# A nanobody against the PRC barrel of RimM

The surface covered by this nanobody combined several strands, bearing both nonpolar and polar side chains, with neighbouring loops and a C-terminal tail rich in proline and leucine. It belonged to the PRC barrel domain of the ribosome maturation factor RimM from Thermosynechococcus vestitus. Nothing was measured in the laboratory: all structures and effects on binding were computed.

Target sequence: ANEYHLMDLIGLAVYHQGERVGEVVGLVNAGNDLLEVQLLDPAPKAPQSVYIPFVPAIVPVVDLAARRIEIDPPLGL

Starting nanobody: QLQLVESGGGLVQAGGSMRLSCAASRNIVDDTMGWHRQAPGKQRELVAKIFFRIADYADSVKGRFTISRDNTKNTVYLQMNSLKVEDTAVYYCAATQLTTLDLYWGQGTQVTVSS

Here is the predicted structure of the unmutated complex.
Amino acid sequence: ANEYHLMDLIGLAVYHQGERVGEVVGLVNAGNDLLEVQLLDPAPKAPQSVYIPFVPAIVPVVDLAARRIEIDPPLGL
Amino acid sequence: QLQLVESGGGLVQAGGSMRLSCAASRNIVDDTMGWHRQAPGKQRELVAKIFFRIADYADSVKGRFTISRDNTKNTVYLQMNSLKVEDTAVYYCAATQLTTLDLYWGQGTQVTVSS
Repeated sequence: ANEYHLMDLIGLAVYHQGERVGEVVGLVNAGNDLLEVQLLDPAPKAPQSVYIPFVPAIVPVVDLAARRIEIDPPLGL
Repeated sequence: QLQLVESGGGLVQAGGSMRLSCAASRNIVDDTMGWHRQAPGKQRELVAKIFFRIADYADSVKGRFTISRDNTKNTVYLQMNSLKVEDTAVYYCAATQLTTLDLYWGQGTQVTVSS
């Protein structure tokens, strides 16, 4: 099943194209489930959070054993 | 609710360089941003996309084009180097708002590369 508890998701490392880009810090239901992801910022600026729809097309891999997710943010076509 | 305005296109000789800019009417931190192009008689194709700091490129432009963004100016750039006649196209800025998956397009800017 695709049912996940918040405590299982908090702290998962977020990867995009094999590169660590952030960490899951929340899950918000606003009609759709959205992952709150705090992005890494190698500059001295504060990290920014983004909200990512928690659906297989955008989050194709959730690996609780490895404590990571992979995202594939789309651009149109 | 998102307007995209491209600038920087024009005529350039082969081997030359050009920088395109895309100004967004709102904060784009949550968006995947990028560029498509459409040459005469061809389908519109993805050129480059960027989410946060991570860029992805069409094979035909890798090593020659660089996408970047300045979130403080709500602006995305495409630096095009080593231009070829084959790069001649209308270039469109695009954005996907990730929370809704809505897709927004600019009006396009012509890039013409002369031999």

Residues are numbered sequentially along each chain, not by an antibody scheme. Each round altered the working design, the best variant up to that point, and was compared with it.

## Around the target's tail

Round 1 combined M33F in CDR1 with L101I in CDR3, and the variant ranked worse. Binder Met33 had only grazed target Leu75, while binder Leu101 had rested against target Ile58. One change added a rigid ring and the other moved a branch toward the backbone, but the new complex could not be modelled reliably, and neither could be blamed alone.

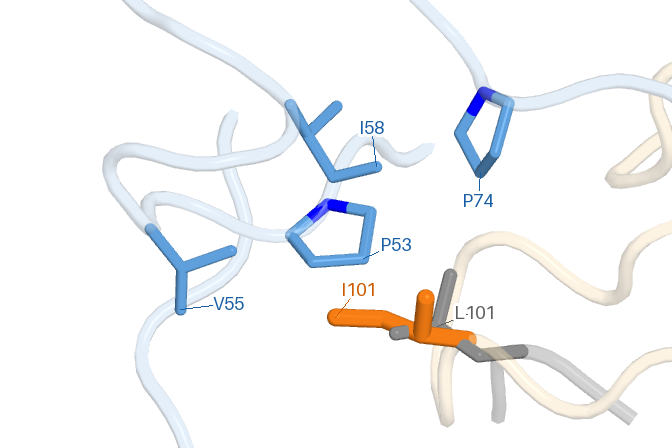
L101I near target Pro53, Val55, Ile58 and Pro74, with the old side chain gray, the new one orange and target residues blue. These views use one predicted model apiece and draw its polar contacts as dashes; a bond that most other predictions lack is treated as absent in the text.

In round 2, T32I in CDR1 decreased predicted affinity. Binder Thr32 had lain against target Pro74 and Leu75 and hydrogen-bonded to the Pro74 backbone. Isoleucine is similarly branched but larger, and lacks the hydroxyl. Losing that bond was a plausible cost, although the variant's placement was uncertain.

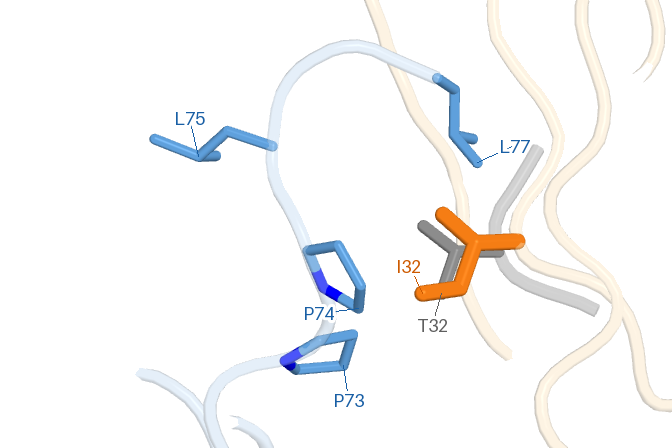
T32I beside target Pro73, Pro74, Leu75 and Leu77.

Round 3 tried G34A in CDR1, which was predicted to destabilize the complex. Binder Gly34 had been just within reach of target Leu75. No dependable structure emerged, but there may have been too little room for even a methyl group.

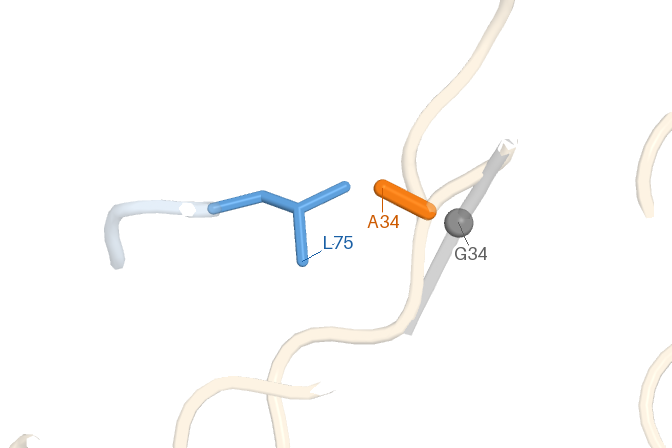
G34A laid onto the earlier design's pose, with target Leu75.

K49W in CDR2 and L98Y in CDR3 came together in round 4 and ranked worse. Binder Lys49 had touched target Leu75, and binder Leu98 had sat against target Pro73 and Pro74. Large rings might have crowded the tail, though the binding geometry was unresolved and the changes were not separated.

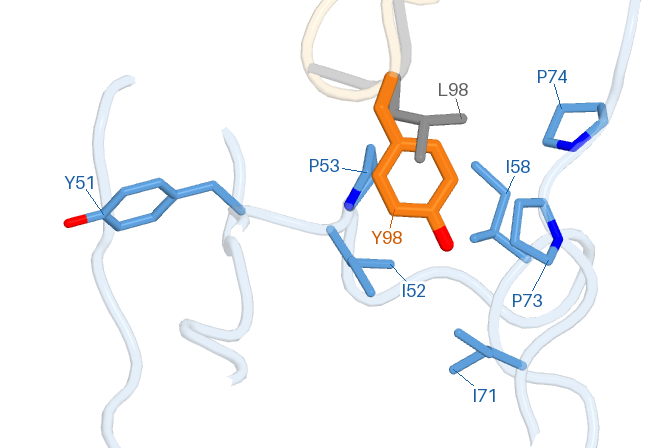
L98Y laid onto the earlier pose, among target Tyr51, Ile52, Pro73, Pro74 and their neighbours.

With A94S in CDR3, round 5 lowered predicted affinity. The methyl of binder Ala94 had met target Leu75. A hydroxyl is costly to bury against hydrocarbon, which could explain the result, but the serine's own contacts remained unknown.

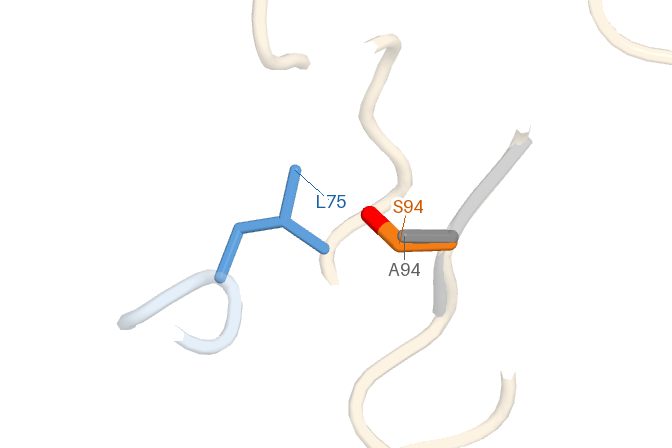
A94S superimposed on the earlier pose, beside target Leu75.

## The rim and centre of the site

Round 6 paired D30Y in CDR1 with I54R in CDR2, and the pair was predicted to destabilize the complex. Binder Asp30 had skimmed target Ser49 and Val50, whereas binder Ile54 had nestled among target His16, Gln17, Glu19 and Val21. Either the new ring or the long, charged arginine could have been responsible, and no trustworthy model was available to distinguish them.

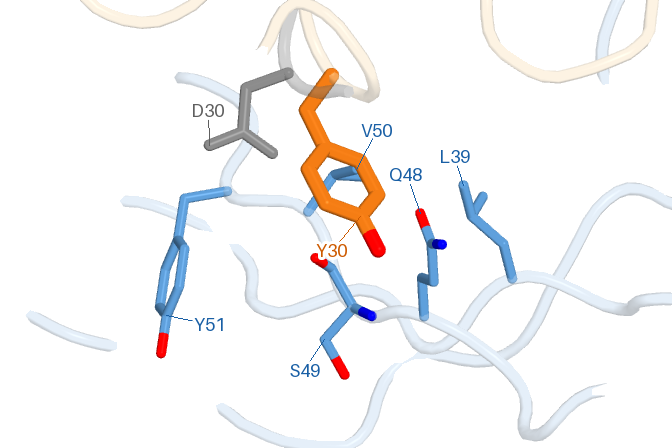
D30Y laid onto the earlier pose, near target Leu39, Gln48, Ser49, Val50 and Tyr51.

Round 7 made G34D in CDR1, which ranked worse. Where binder glycine had lightly touched target Leu75, aspartate brought both volume and charge. Its position was uncertain, but the alanine result suggested that volume alone could be a problem.

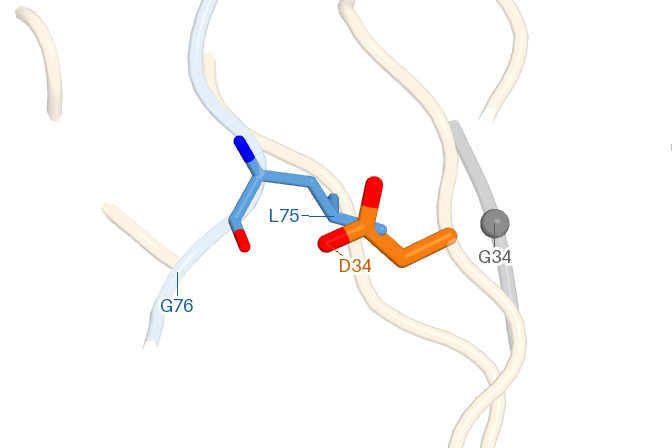
G34D superimposed on the earlier pose, with target Leu75 and Gly76.

In round 8, L101V in CDR3 left the ranking about the same. The shorter valine only brushed target Ile58 and Pro74, giving up leucine's closer fit to Ile58. Meanwhile, binder Leu98 exchanged target Pro74 for Ile52, and binder Thr99 gained a hydrogen bond to the backbone of target Tyr51. These shifts may have offset one another, and the change was not kept.

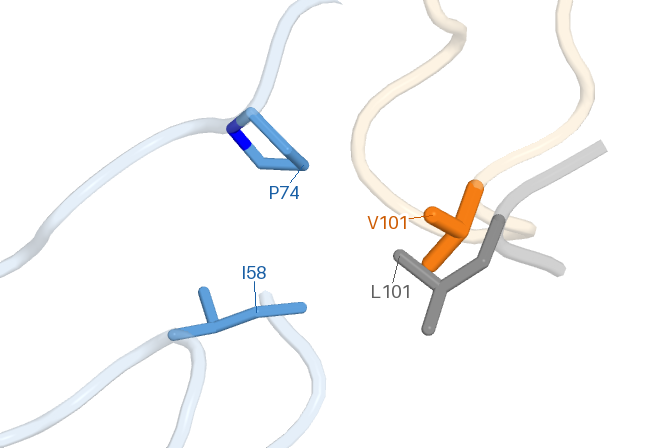
L101V beside target Ile58 and Pro74.

Round 9 introduced T32W in CDR1, and predicted affinity decreased. The variant could not be placed with confidence. Like isoleucine, tryptophan was larger than threonine and had no hydroxyl to offer the backbone of target Pro74, so both results pointed toward a small hydrogen-bonding residue here.

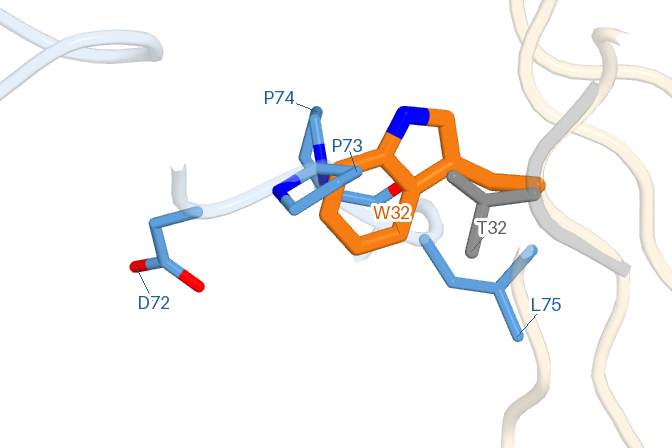
T32W laid onto the earlier pose, with target Asp72, Pro73, Pro74 and Leu75.

Round 10 joined K49F in CDR2 to A95W in CDR3 and ranked worse. Binder Lys49 had leaned on target Leu75, which binder Ala95 had scarcely reached, and the new contacts could not be established. Both variants with a ring at position 49 had now lost ground, but each carried another change that might have been the cause. The starting nanobody remained the working design.

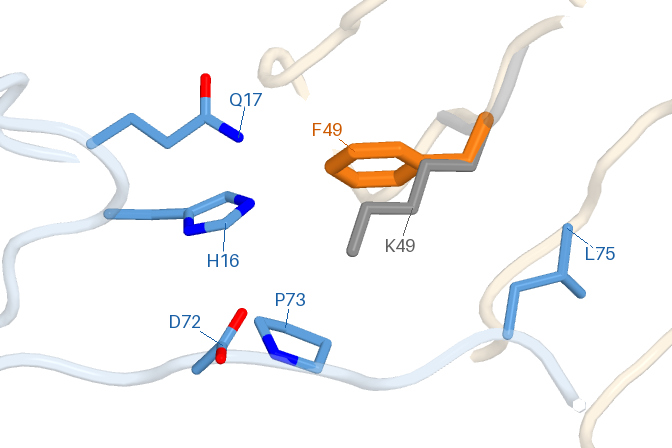
K49F superimposed on the earlier pose, near target His16, Gln17, Asp72, Pro73 and Leu75.

## CDR2 on the strands and CDR3 on the tail

Round 11 made F52L in CDR2, and predicted affinity increased. Binder Phe52 had rested on target Leu39; leucine kept that contact and also reached target Val21. A branched aliphatic side chain apparently fitted these nonpolar neighbours better than a flat ring did. F52L entered the working design.

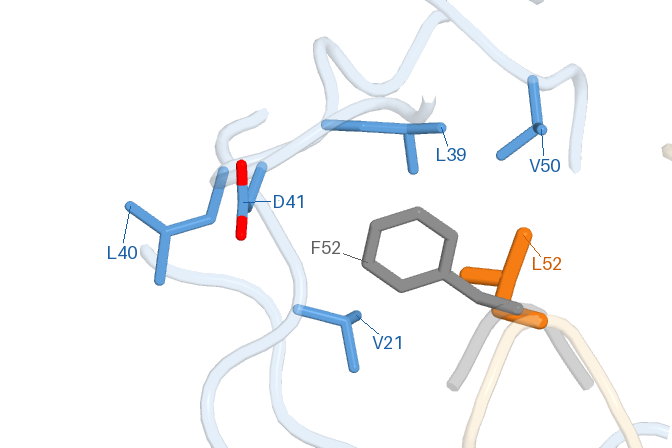
F52L among target Val21, Leu39, Leu40, Asp41 and Val50.

L103Y in CDR3, in round 12, left predicted affinity essentially unchanged. Tyrosine preserved leucine's contact with target Gly76 and extended to target Leu77. Nearby, binder Thr96 gained a hydrogen bond to the backbone of target Pro74 but lost its contact with Leu75. The exchange seemed to bring no net benefit, and the binder kept Leu103.

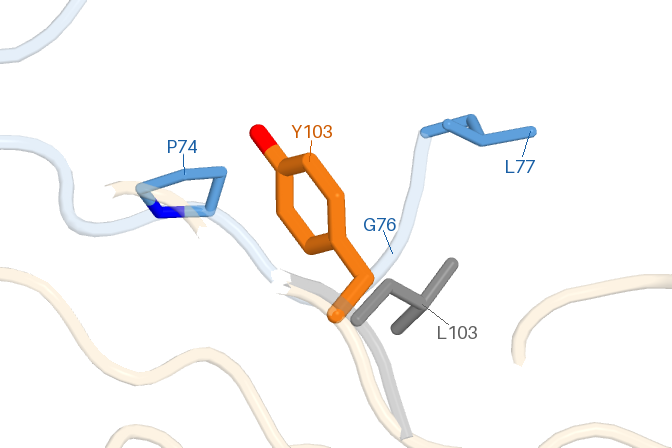
L103Y beside target Pro74, Gly76 and Leu77.

In round 13, F51W in CDR2 was predicted to stabilize the complex. In the working design, binder Phe51 had contacted target His16, Ile52, Ile71 and Pro73. Tryptophan retained them all and added target Val21, so its broader ring probably covered this largely nonpolar patch more fully. F51W was carried forward with F52L.

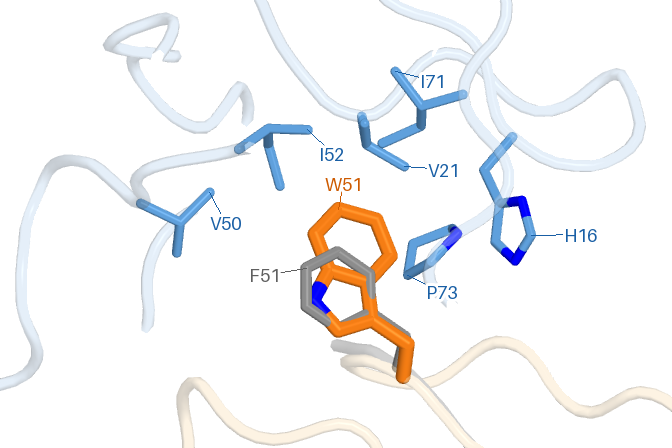
F51W among target His16, Val21, Val50, Ile52, Ile71 and Pro73.

Round 14 tested I54G in CDR2, which ranked far worse. Binder Ile54 had lain across target His16, Gln17 and Glu19, and without it no reliable arrangement of the complex was found. Glycine removes side-chain packing and loosens the backbone, either of which may have mattered in this particular working design.

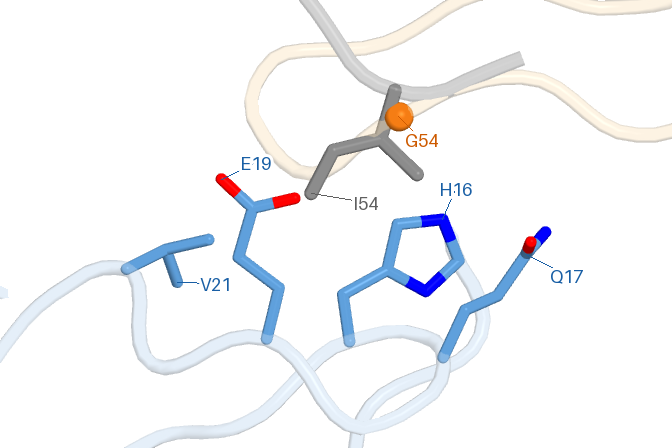
I54G laid onto the earlier pose, with target His16, Gln17, Glu19 and Val21.

## CDR1 and the polar edge beneath CDR2

Round 15 brought G34L in CDR1 and a large decrease in predicted affinity. Leucine might seem a natural partner for target Leu75, which the binder's glycine had only grazed, yet the variant gave no convincing complex. Small, charged and large nonpolar replacements had all ranked lower, suggesting a need for either the space glycine left or the backbone shape it allowed.

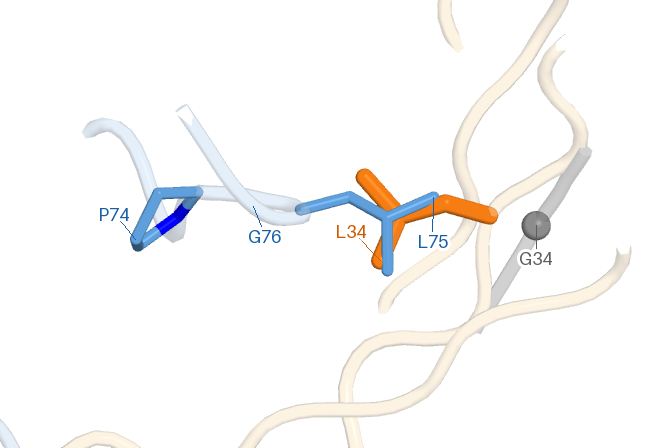
G34L superimposed on the earlier pose, near target Pro74, Leu75 and Gly76.

Round 16 combined D30V in CDR1 with D56Q in CDR2, and the variant ranked far better. Binder Asp30 had hardly reached target Val50, whereas valine settled against both Pro47 and Val50, a nonpolar side chain on a nonpolar surface. Binder Gln56 touched target Gln17, as the aspartate had.

Other contacts shifted too. Binder Thr99 now lay against target Tyr51 and hydrogen-bonded to its backbone, while binder Leu98 left target Pro74 and took over target Ile52 from binder Trp51. The gain could have come from valine's fit, from these rearrangements, or from shedding negative charge against an acidic target. Neither change was tested alone, and both were kept.

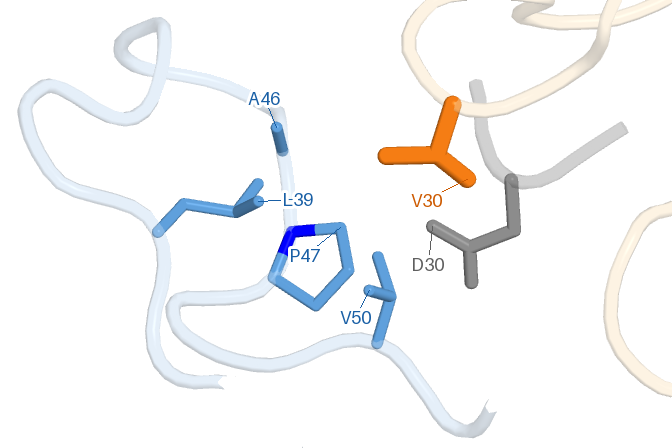
D30V near target Leu39, Ala46, Pro47 and Val50.

Round 17 applied I54G to this new working design, and it ranked about the same. Glycine only skimmed target His16 and Gln17 and no longer met Glu19, while binder Arg53 lost a hydrogen bond to the backbone of target Arg20. These losses did not explain the contrast with round 14. Perhaps the contacts gained in round 16 had made the binder less dependent on Ile54, which was nevertheless retained.

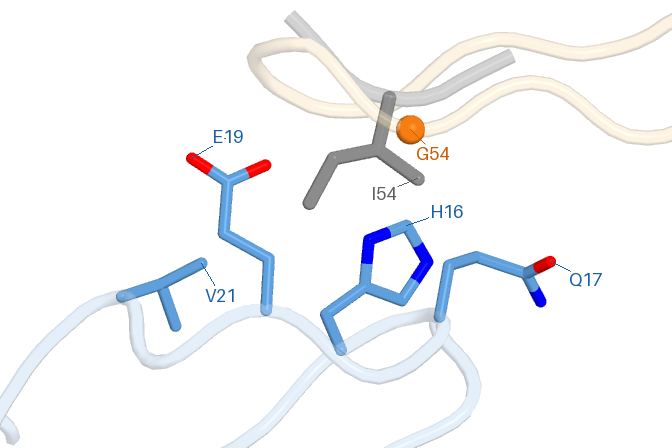
I54G beside target His16, Gln17, Glu19 and Val21.

In round 18, Q56S in CDR2 was predicted neither to stabilize nor to destabilize the complex appreciably. The shorter serine kept only a faint contact with target Gln17, suggesting that glutamine's closer approach contributed little. Since both residues are neutral, any benefit from removing the original aspartate's charge remained possible. The binder kept Gln56.

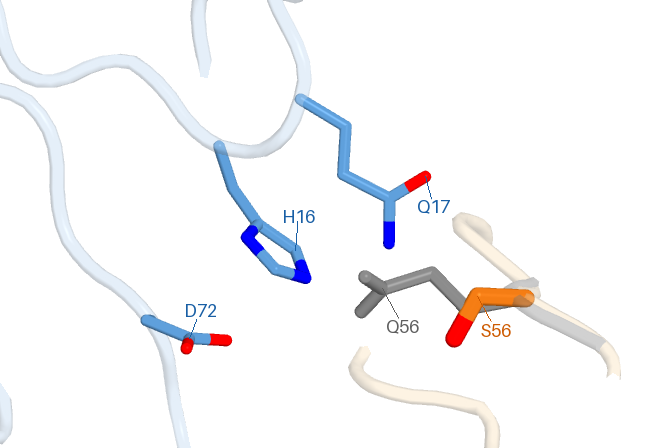
Q56S near target His16, Gln17 and Asp72.

## The whole interface

The best design was that of round 16, carrying D30V, F51W, F52L and D56Q. It ranked far better than the starting nanobody, and its interface was predicted with confidence.

Final nanobody: QLQLVESGGGLVQAGGSMRLSCAASRNIVVDTMGWHRQAPGKQRELVAKIWLRIAQYADSVKGRFTISRDNTKNTVYLQMNSLKVEDTAVYYCAATQLTTLDLYWGQGTQVTVSS

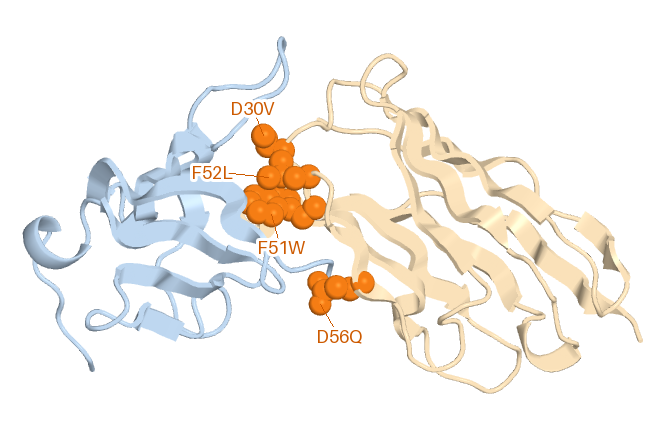
The final complex, with the target pale blue, the binder pale orange and side chains that differ from the start as orange spheres.

At the target's tail, the predictions favored a close fit by small residues. Binder Thr32 and Thr96 hydrogen-bonded to the backbone of target Pro74 and Gly76, respectively, and joined binder His36 and Ala94 around target Leu75. Binder Lys49 also touched that leucine and, in the final model, formed a salt bridge with target Asp72 and a hydrogen bond to the Pro73 backbone. The changes to avoid were larger nonpolar residues at binder position 32, a hydroxyl at 94, and every tested replacement for Gly34.

On the strands and the adjoining loop, the predictions favored nonpolar side chains of suitable shape: a broad tryptophan at binder position 51, leucine at 52, and valine at 30 in combination with a neutral polar residue at 56. Binder Leu98 and Thr99 engaged target Ile52 and Tyr51, and binder Arg53 paired with target Glu19. Binder positions 101 and 103 tolerated valine and tyrosine, respectively, without benefit. Isoleucine remained the safer choice at 54, because the predicted cost of removing it depended on the rest of the binder.